The target is a DUF6894 domain-containing protein from the Rhizobium/Agrobacterium group.

Target sequence: MPRYFFSLDFSEETIADPDGGEASDLNAARDDARAAIREIAAQYLKAGIQLTLISITICDSDNRELAKVTTGEALD

Starting nanobody, numbered sequentially along the chain: QVQLQESGGGLVQAGGSLRVSCAASGRGSHFGVMAWFRQAPGKEREFLAAMKVIGSEYYGDSVRGRFTISRDYAKNSVDLQLDGLRPEDTAVYYCAASRKSPDSWQDDDFDYWGQGTQVTVSS

A model of the two together, with the target as the first chain:
Amino acid sequence: MPRYFFSLDFSEETIADPDGGEASDLNAARDDARAAIREIAAQYLKAGIQLTLISITICDSDNRELAKVTTGEALD
Amino acid sequence: QVQLQESGGGLVQAGGSLRVSCAASGRGSHFGVMAWFRQAPGKEREFLAAMKVIGSEYYGDSVRGRFTISRDYAKNSVDLQLDGLRPEDTAVYYCAASRKSPDSWQDDDFDYWGQGTQVTVSS
Repeated sequence: MPRYFFSLDFSEETIADPDGGEASDLNAARDDARAAIREIAAQYLKAGIQLTLISITICDSDNRELAKVTTGEALD
Repeated sequence: QVQLQESGGGLVQAGGSLRVSCAASGRGSHFGVMAWFRQAPGKEREFLAAMKVIGSEYYGDSVRGRFTISRDYAKNSVDLQLDGLRPEDTAVYYCAASRKSPDSWQDDDFDYWGQGTQVTVSS
């Protein structure tokens, strides 16, 4: 399966994904990113604080951006 | 200045449970990898568990099935649930973090460390 690299884009900093993860294709990687955003948003809601995650960026092994899943679209 | 602060250690009877927590604070304190180690007196520091960005959990052989790592991005914390504790689990438990992708779970792969929290398991 192809390997995709996820970066979590917070308002003040980005958390890079050094190992990446396997998904069957880019659409599956987008689904994984949407699920992660929903999980993180639930954590912020439970804590009663403003969600600072803006997006998850999906890259290939050369660090080229393939997709960006915004918090707005994942939670719509 | 990045700080890692462990909490939740204490004294517990064999077979019991504890939850240790590590909060990261300061500018640049969102790490790609956070991990737990422990060190008993007179022994080398031992890898217990690590969690990378999305869903990847790693466990040392001695604790697989008994310890569970979790990460909370809102609290910027990593927790280790310690179940089925035995006297040989008595140690100082350390939180560690890295901006790199460790190929091994050695202590020199981690640049940031907490001061540790004592866990003591009585028989």

Every effect described here rests on a structure prediction model's own estimate of the interface, so structures and outcomes alike are computed, not measured.

## Mutant 1: G55D/S56R

Both substitutions fall in CDR2 of the binder. In the parent sequence, here the starting nanobody, neither Gly55 nor Ser56 makes a lasting contact with the target.

Predicted binding by the G55D/S56R mutant surpasses that of the parent sequence, so both changes are carried forward. Arg56 now forms a salt bridge with target Asp17, and its side chain hydrogen-bonds to the backbone of Gly20, which it also lies against. Asp55 still finds no steady partner, and neighboring Ile54 loses its contact with Leu8. The likely reason for the gain is the new positive charge beside an acidic residue, though the pair is only tested together.

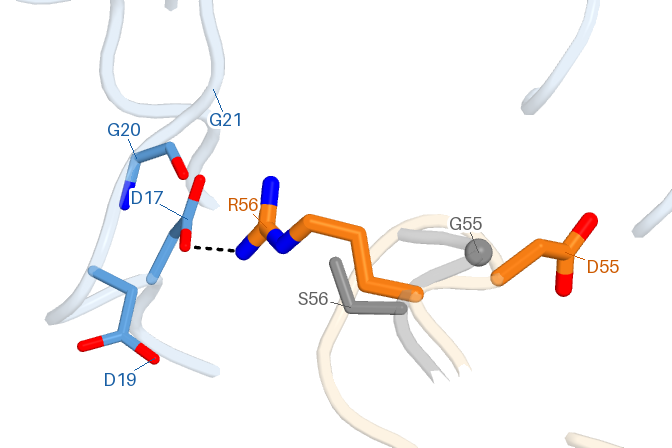
Close-up of G55D and S56R, with the old side chains gray, the new ones orange, and target residues Asp17, Asp19, Gly20 and Gly21 blue. In every panel, a dashed line is a polar contact in that particular model; the discussion ignores those that don't recur across predictions.

## Mutant 2: S98T

Let's talk about S98T, a small change in CDR3 that adds one methyl group. Ser98 has no steady contact with the target in the parent sequence.

The substitution is predicted to help binding to the target, and it joins the parent sequence. Yet Thr98 doesn't touch the target either. The differences appear elsewhere: binder Val33 now meets Pro18, Val53 reaches Phe6, and Lys52 comes near Arg3, a residue of like charge. These shifts are too indirect to explain the gain with confidence.

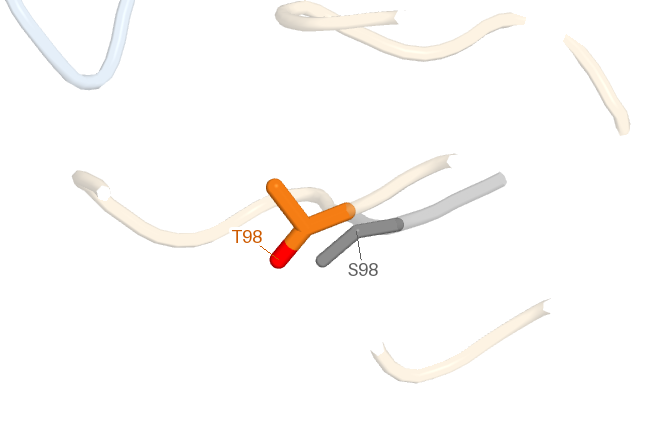
Close-up of S98T, where no target residue is close enough to be drawn.

## Mutant 3: D55N/R56W

This mutant revisits the two CDR2 positions changed first. In the current parent sequence, Asp55 only grazes target Glu39, and Arg56 rests against Gly21; its salt bridge with Asp17 no longer appears in this model.

It would seem that D55N/R56W leaves predicted affinity for the target about where it was, so the parent sequence stays unchanged. Trp56 spreads over Phe6, Gly20, Gly21 and Asp32, while Asn55 still only grazes Glu39. Lys52 gains a hydrogen bond to the backbone of Gly20, but Val53 loses Phe6. A plausible reading is that the broad aromatic surface makes up for the lost charge in this context.

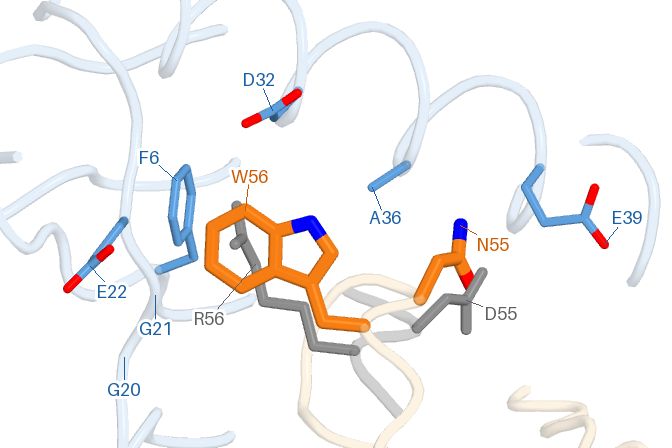
Close-up of D55N and R56W, with target residues Phe6, Gly20, Gly21, Glu22, Asp32, Ala36 and Glu39.

## Mutant 4: K52H/K100V

Lys52, in CDR2, lies against target Asp19 and forms a salt bridge with it, though it also sits near the like-charged Arg3. Lys100, in CDR3, makes only slight contact with Pro18.

Relative to the parent sequence, K52H/K100V seems to disfavor complex formation with the target in the model, and it is not kept. His52 still lies against Asp19, but the salt bridge is gone; Val100 meets Pro18 as lightly as lysine did. Losing a firm positive charge opposite Asp19 probably contributes, although K100V can't be ruled out as a cause.

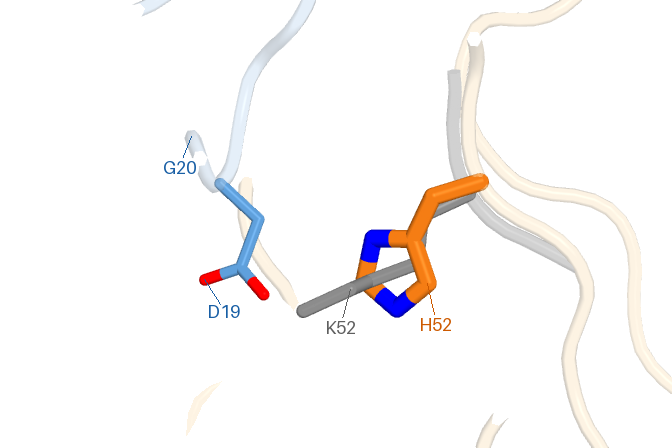
Close-up of K52H, with target residues Asp19 and Gly20.

## Mutant 5: F31Y/K52R/I54M/R56I

One substitution is in CDR1 and three are in CDR2. In the parent sequence, Phe31 just reaches Ile15, Lys52 pairs with Asp19, Ile54 lies against Phe6, Asp32 and Ala36, and Arg56 rests on Gly21.

Logged F31Y/K52R/I54M/R56I. Predicted affinity for the target: worsened. The parent sequence stands. Arg52 actually gains partners, bridging to both Asp17 and Asp19 and hydrogen-bonding to the backbone of Gly20, and Met54 adds Ala33. Ile56, however, has only a faint contact with Gly20, while Val33 loses Pro18 and Val53 loses Phe6. Removing the charge at position 56 may be part of the cost, but four changes together can't be separated.

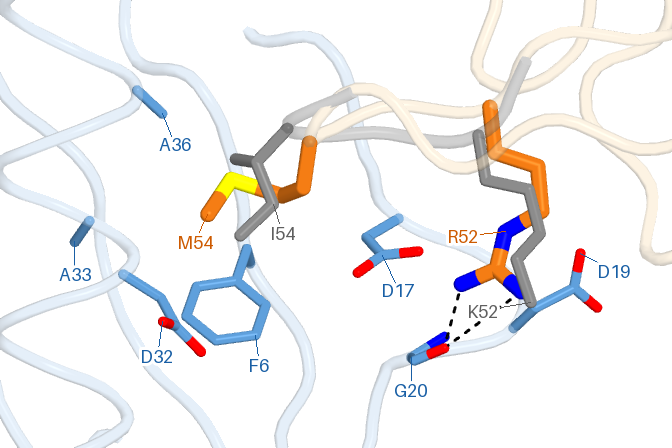
Close-up of K52R and I54M, with target residues Phe6, Asp17, Asp19, Gly20, Asp32, Ala33 and Ala36.

## Mutant 6: R56K/S101F

Arg56 is again the CDR2 residue resting on Gly21. Ser101, in CDR3, touches Pro18 and hydrogen-bonds to Asp19.

Predicted binding by the R56K/S101F mutant trails that of the parent sequence by a wide margin, and neither change is kept. Lys56 makes a hydrogen bond to the backbone of Gly20. Phe101 lies against Ala16 and Pro18 but has no hydrogen bond to Asp19. Replacing a small polar residue with a bulky nonpolar one beside an acidic residue is a likely problem, though R56K may share the blame.

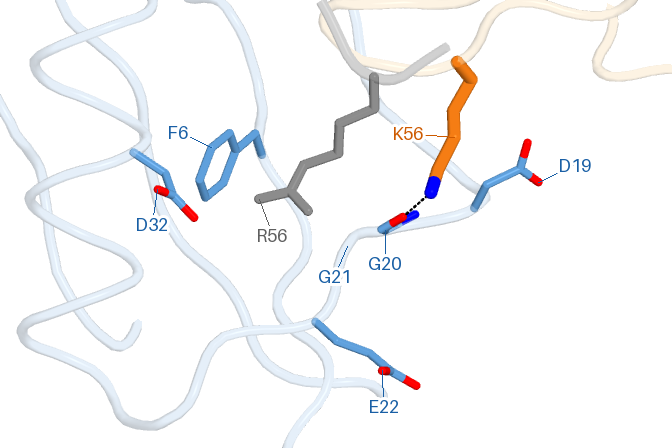
Close-up of R56K, with target residues Phe6, Asp19, Gly20, Gly21, Glu22 and Asp32.

## Mutant 7: G28R

Let's talk about G28R, a single substitution in CDR1. Gly28 makes only a glancing contact with target Glu13.

It is predicted to leave binding to the target essentially unchanged, so glycine remains in the parent sequence. Arg28 brings a positive charge near Glu13, yet the contact stays slight and no salt bridge forms. That probably explains why the added charge earns so little.

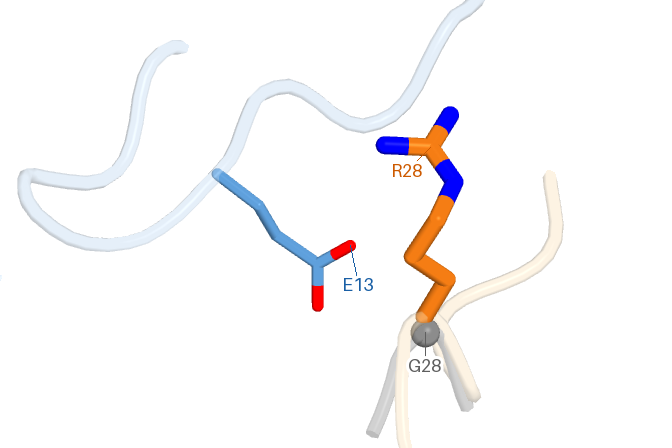
Close-up of G28R, with target residue Glu13.

## Mutant 8: R56Q/R99W

Arg56 still rests on Gly21. Arg99, in CDR3, has a marginal contact with Pro18.

It would seem that R56Q/R99W leaves predicted affinity for the target much lower, and the parent sequence is retained. Gln56 hydrogen-bonds to the backbone of Gly20 but carries no charge, and Trp99 has no steady contact at all. A large aromatic side chain without a partner on the target is a poor exchange, but the two effects aren't isolated.

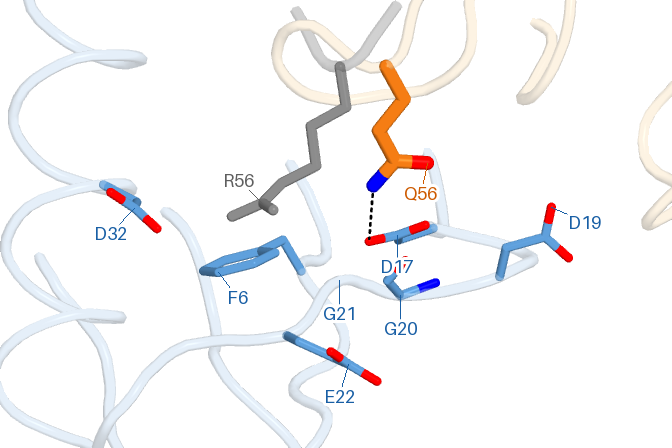
Close-up of R56Q, with target residues Phe6, Asp17, Asp19, Gly20, Gly21, Glu22 and Asp32.

## Mutant 9: G28K/G32A/V53I/I54L

Two substitutions are in CDR1 and two in CDR2. Gly28 grazes Glu13, and Gly32 has light contacts with Ile15, Ala16 and Pro18. Val53 lies against Phe6, Leu8 and Asp17, and Ile54 against Phe6, Asp32 and Ala36.

Relative to the parent sequence, G28K/G32A/V53I/I54L seems to favor complex formation with the target in the model, and all four changes are carried forward. Ala32 now lies against Pro18, Ile53 touches Leu8, Ile15 and Asp17, and Leu54 keeps all of isoleucine's contacts. Lys28 still only grazes Glu13. A little more nonpolar surface in the loops is a reasonable explanation, with no single change earning the credit.

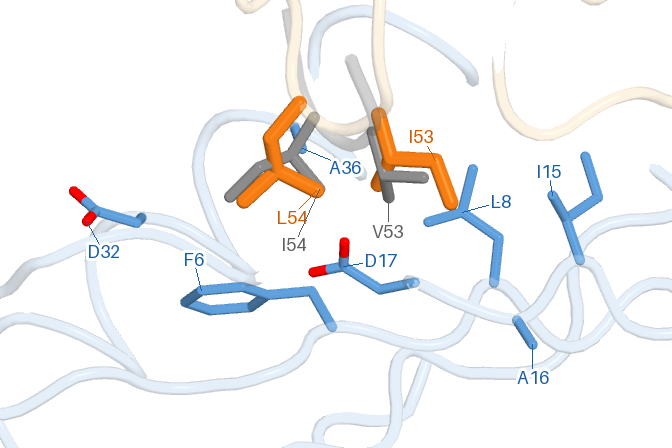
Close-up of V53I and I54L, with target residues Phe6, Leu8, Ile15, Ala16, Asp17, Asp32 and Ala36.

## Mutant 10: Y58D/R99S

Tyr58, in CDR2, has no steady contact with the target, and Arg99 meets Pro18 only lightly.

Logged Y58D/R99S. Predicted affinity for the target: maintained. The parent sequence doesn't change. Asp58 remains without a partner and Ser99 keeps the light touch on Pro18. Elsewhere, Lys28 forms a salt bridge with Glu13 and Ser29 hydrogen-bonds to it, while Lys52 loses its salt bridge with Asp19. One ionic pair gained and another lost could plausibly cancel out.

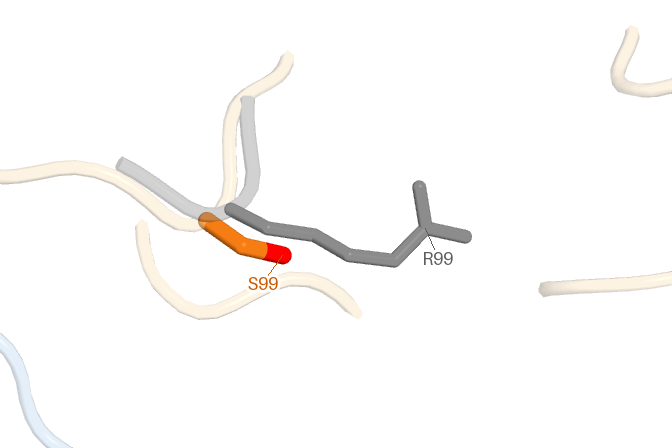
Close-up of R99S, where no target residue is close enough to be drawn.

## Mutant 11: L54M/D103T

Leu54, in CDR2, lies against Phe6, Asp32 and Ala36. Asp103, in CDR3, has no steady contact with the target.

Predicted binding by the L54M/D103T mutant surpasses that of the parent sequence, and both substitutions are carried forward. Met54 touches the same three target residues as leucine did, and Thr103 stays clear of the target. The contacts therefore don't explain the improvement or show which change matters.

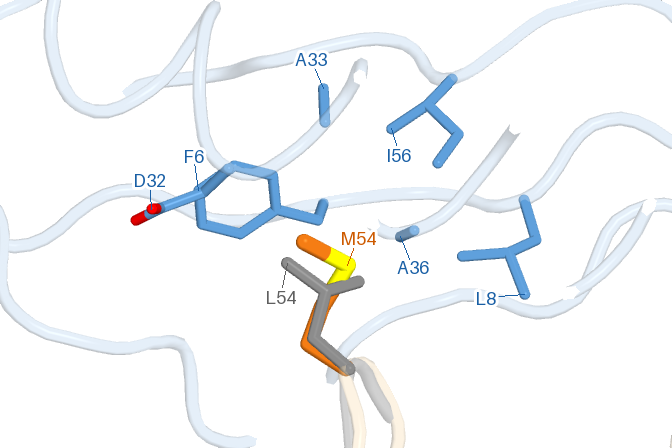
Close-up of L54M, with target residues Phe6, Leu8, Asp32, Ala33, Ala36 and Ile56.

## Mutant 12: I53V

Let's talk about I53V, which trims one methylene group from a CDR2 side chain. In the new parent sequence, Ile53 lies against Leu8 and Asp17.

The change is predicted to make no real difference to binding to the target, so isoleucine stays. Val53 retains both contacts, and the only loss is His30's contact with Glu12. The two side chains are similar in size and equally nonpolar, which fits the result.

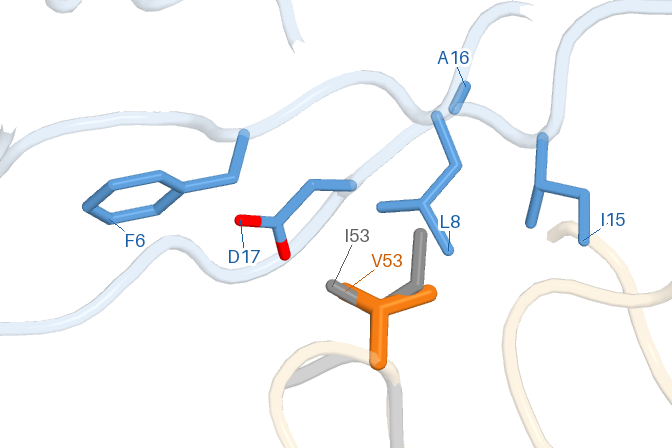
Close-up of I53V, with target residues Phe6, Leu8, Ile15, Ala16 and Asp17.

## Mutant 13: S29V/F31W/I53T/M54F

In CDR1, the backbone of Ser29 hydrogen-bonds to Glu13, and Phe31 just reaches Ile15. In CDR2, Ile53 covers Leu8 and Asp17, and Met54 covers Phe6, Asp32 and Ala36.

It would seem that S29V/F31W/I53T/M54F leaves predicted affinity for the target far lower, and none of it is kept. Val29 loses the backbone hydrogen bond to Glu13, and Ala32 loses Pro18. Thr53 hydrogen-bonds to the backbone of Ala16 and touches Ile15, but gives up Leu8. Phe54 even adds Ala33. The new contacts evidently don't compensate, and the bundle hides which change does the most harm.

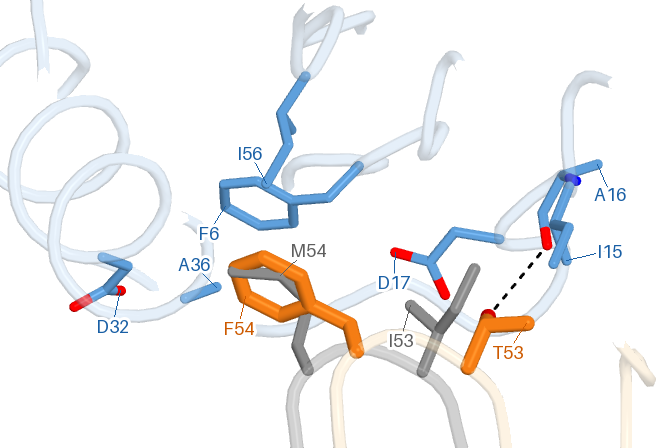
Close-up of I53T and M54F, with target residues Phe6, Ile15, Ala16, Asp17, Asp32, Ala36 and Ile56.

## Mutant 14: R56Y

This mutant changes position 56 alone. In the current parent sequence, Arg56 again forms its salt bridge with Asp17 and lies against Gly20.

Relative to the parent sequence, R56Y seems to disfavor complex formation with the target strongly in the model, and arginine stays. Tyr56 touches only Gly21, and Lys52 and Ala32 lose their contacts with Asp19 and Pro18. Loss of the charge facing Asp17 is the likeliest reason. Trp56 was tolerated earlier, but alongside D55N and in a parent sequence where Arg56 had no such salt bridge.

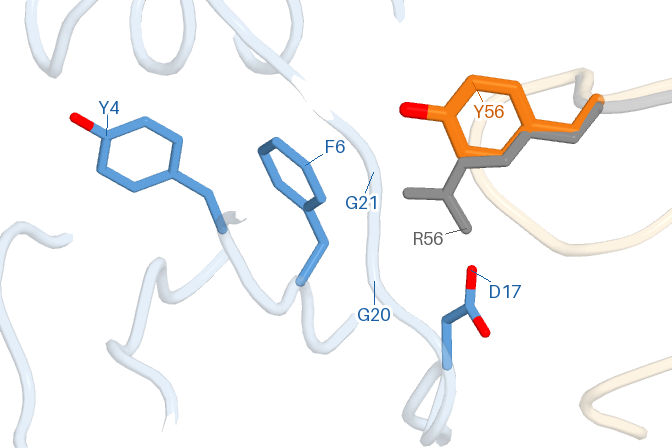
Close-up of R56Y, with target residues Tyr4, Phe6, Asp17, Gly20 and Gly21.

## Mutant 15: I53F/R56K

Ile53 lies against Leu8 and Asp17, and Arg56 pairs with Asp17 beside Gly20.

Logged I53F/R56K. Predicted affinity for the target: sharply worsened. The parent sequence remains. Lys56 keeps the salt bridge and hydrogen-bonds to the backbone of Gly20. Phe53 touches more of the target than isoleucine did, reaching Phe6, Leu8, Ile15, Ala16 and Asp17, but Met54 loses Phe6 and Lys52 loses Asp19. The bulkier ring may crowd its neighbors, though R56K could also contribute.

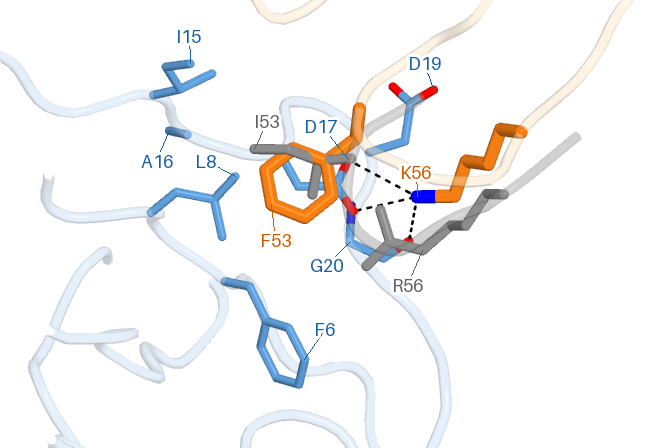
Close-up of I53F and R56K, with target residues Phe6, Leu8, Ile15, Ala16, Asp17, Asp19 and Gly20.

## Mutant 16: S29T/M54L

The backbone of Ser29 hydrogen-bonds to Glu13, and Met54 lies against Phe6, Asp32 and Ala36.

Predicted binding by the S29T/M54L mutant trails that of the parent sequence, so neither change is kept. Both new residues preserve the old contacts. The losses are nearby: His30 leaves Glu12, Ala32 leaves Pro18, and Arg56 leaves Gly20. Why such mild changes would cause them isn't clear from the contacts.

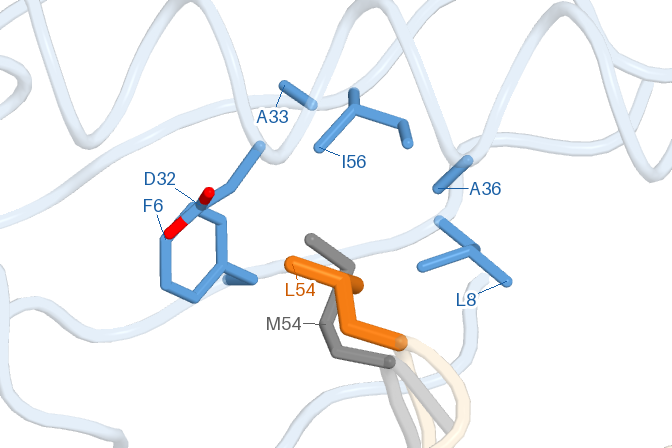
Close-up of M54L, with target residues Phe6, Leu8, Asp32, Ala33, Ala36 and Ile56.

## Mutant 17: K28P/I53T/K100R/Q106Y

Let's talk about K28P/I53T/K100R/Q106Y. Lys28 grazes Glu13, Ile53 covers Leu8 and Asp17, Lys100 touches Pro18 lightly, and Gln106, in CDR3, has no steady contact.

Together these substitutions are predicted to hurt binding to the target, and the parent sequence holds. Thr53 hydrogen-bonds to Asp17 but loses Leu8, while Arg100 and Tyr106 find no steady partners. Arg27 does gain a salt bridge with Glu12. Less nonpolar surface at position 53 may be part of the loss, but the other changes cloud the picture.

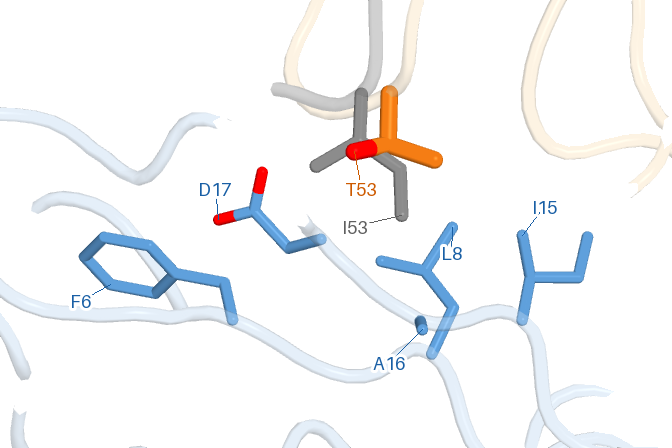
Close-up of I53T, with target residues Phe6, Leu8, Ile15, Ala16 and Asp17.

## The best design

The overall best is the L54M/D103T mutant, which also carries G55D, S56R, S98T, G28K, G32A and V53I. It is predicted to bind far better than the starting nanobody.

Final sequence: QVQLQESGGGLVQAGGSLRVSCAASGRKSHFAVMAWFRQAPGKEREFLAAMKIMDREYYGDSVRGRFTISRDYAKNSVDLQLDGLRPEDTAVYYCAATRKSPTSWQDDDFDYWGQGTQVTVSS

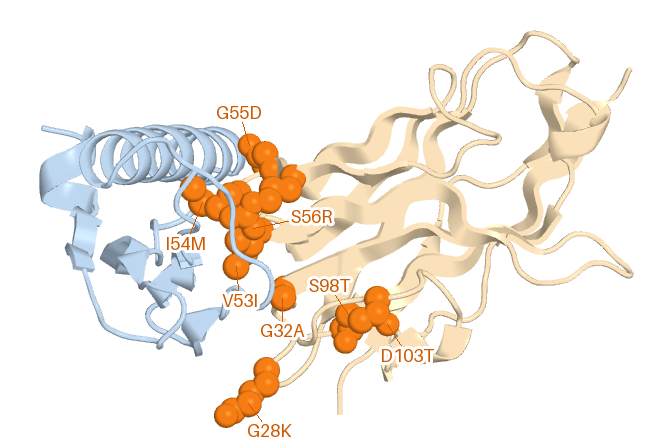
The whole final complex, with the target pale blue, the binder pale orange, and the side chains that differ from the start shown as orange spheres.

## What this target wants from a binder

The predictions favor positive charge in CDR2 facing the target's acidic loop. Arginine at position 56, near Asp17 and Gly20, has the clearest support, since tyrosine alone is costly there in the final background. Lysine does poorly too, though only in combination with other changes. At position 52, lysine suits Asp19; histidine and arginine both appear in weaker mutants, but never alone.

Between these charges, position 53 favors a mid-sized nonpolar side chain against Leu8. Isoleucine and valine are nearly interchangeable, while threonine and phenylalanine appear only in losing combinations. Methionine at 54 suits Phe6 and Ala36, but its advantage over leucine is never isolated.

In CDR3, a small polar residue such as Ser101 fits between Pro18 and Asp19, and phenylalanine there is best avoided. In CDR1, Ala32 meets Pro18, while His30 and the backbone of Ser29 engage Glu13. Framework Tyr73 covers Leu8, Phe10, Ile15 and Ile40; like His30, it is never varied, so its importance is inferred from contacts alone.

More contacts don't guarantee a better prediction: several losing mutants gain them. Bulky aromatics and the loss of well-paired charges are the changes to treat most warily.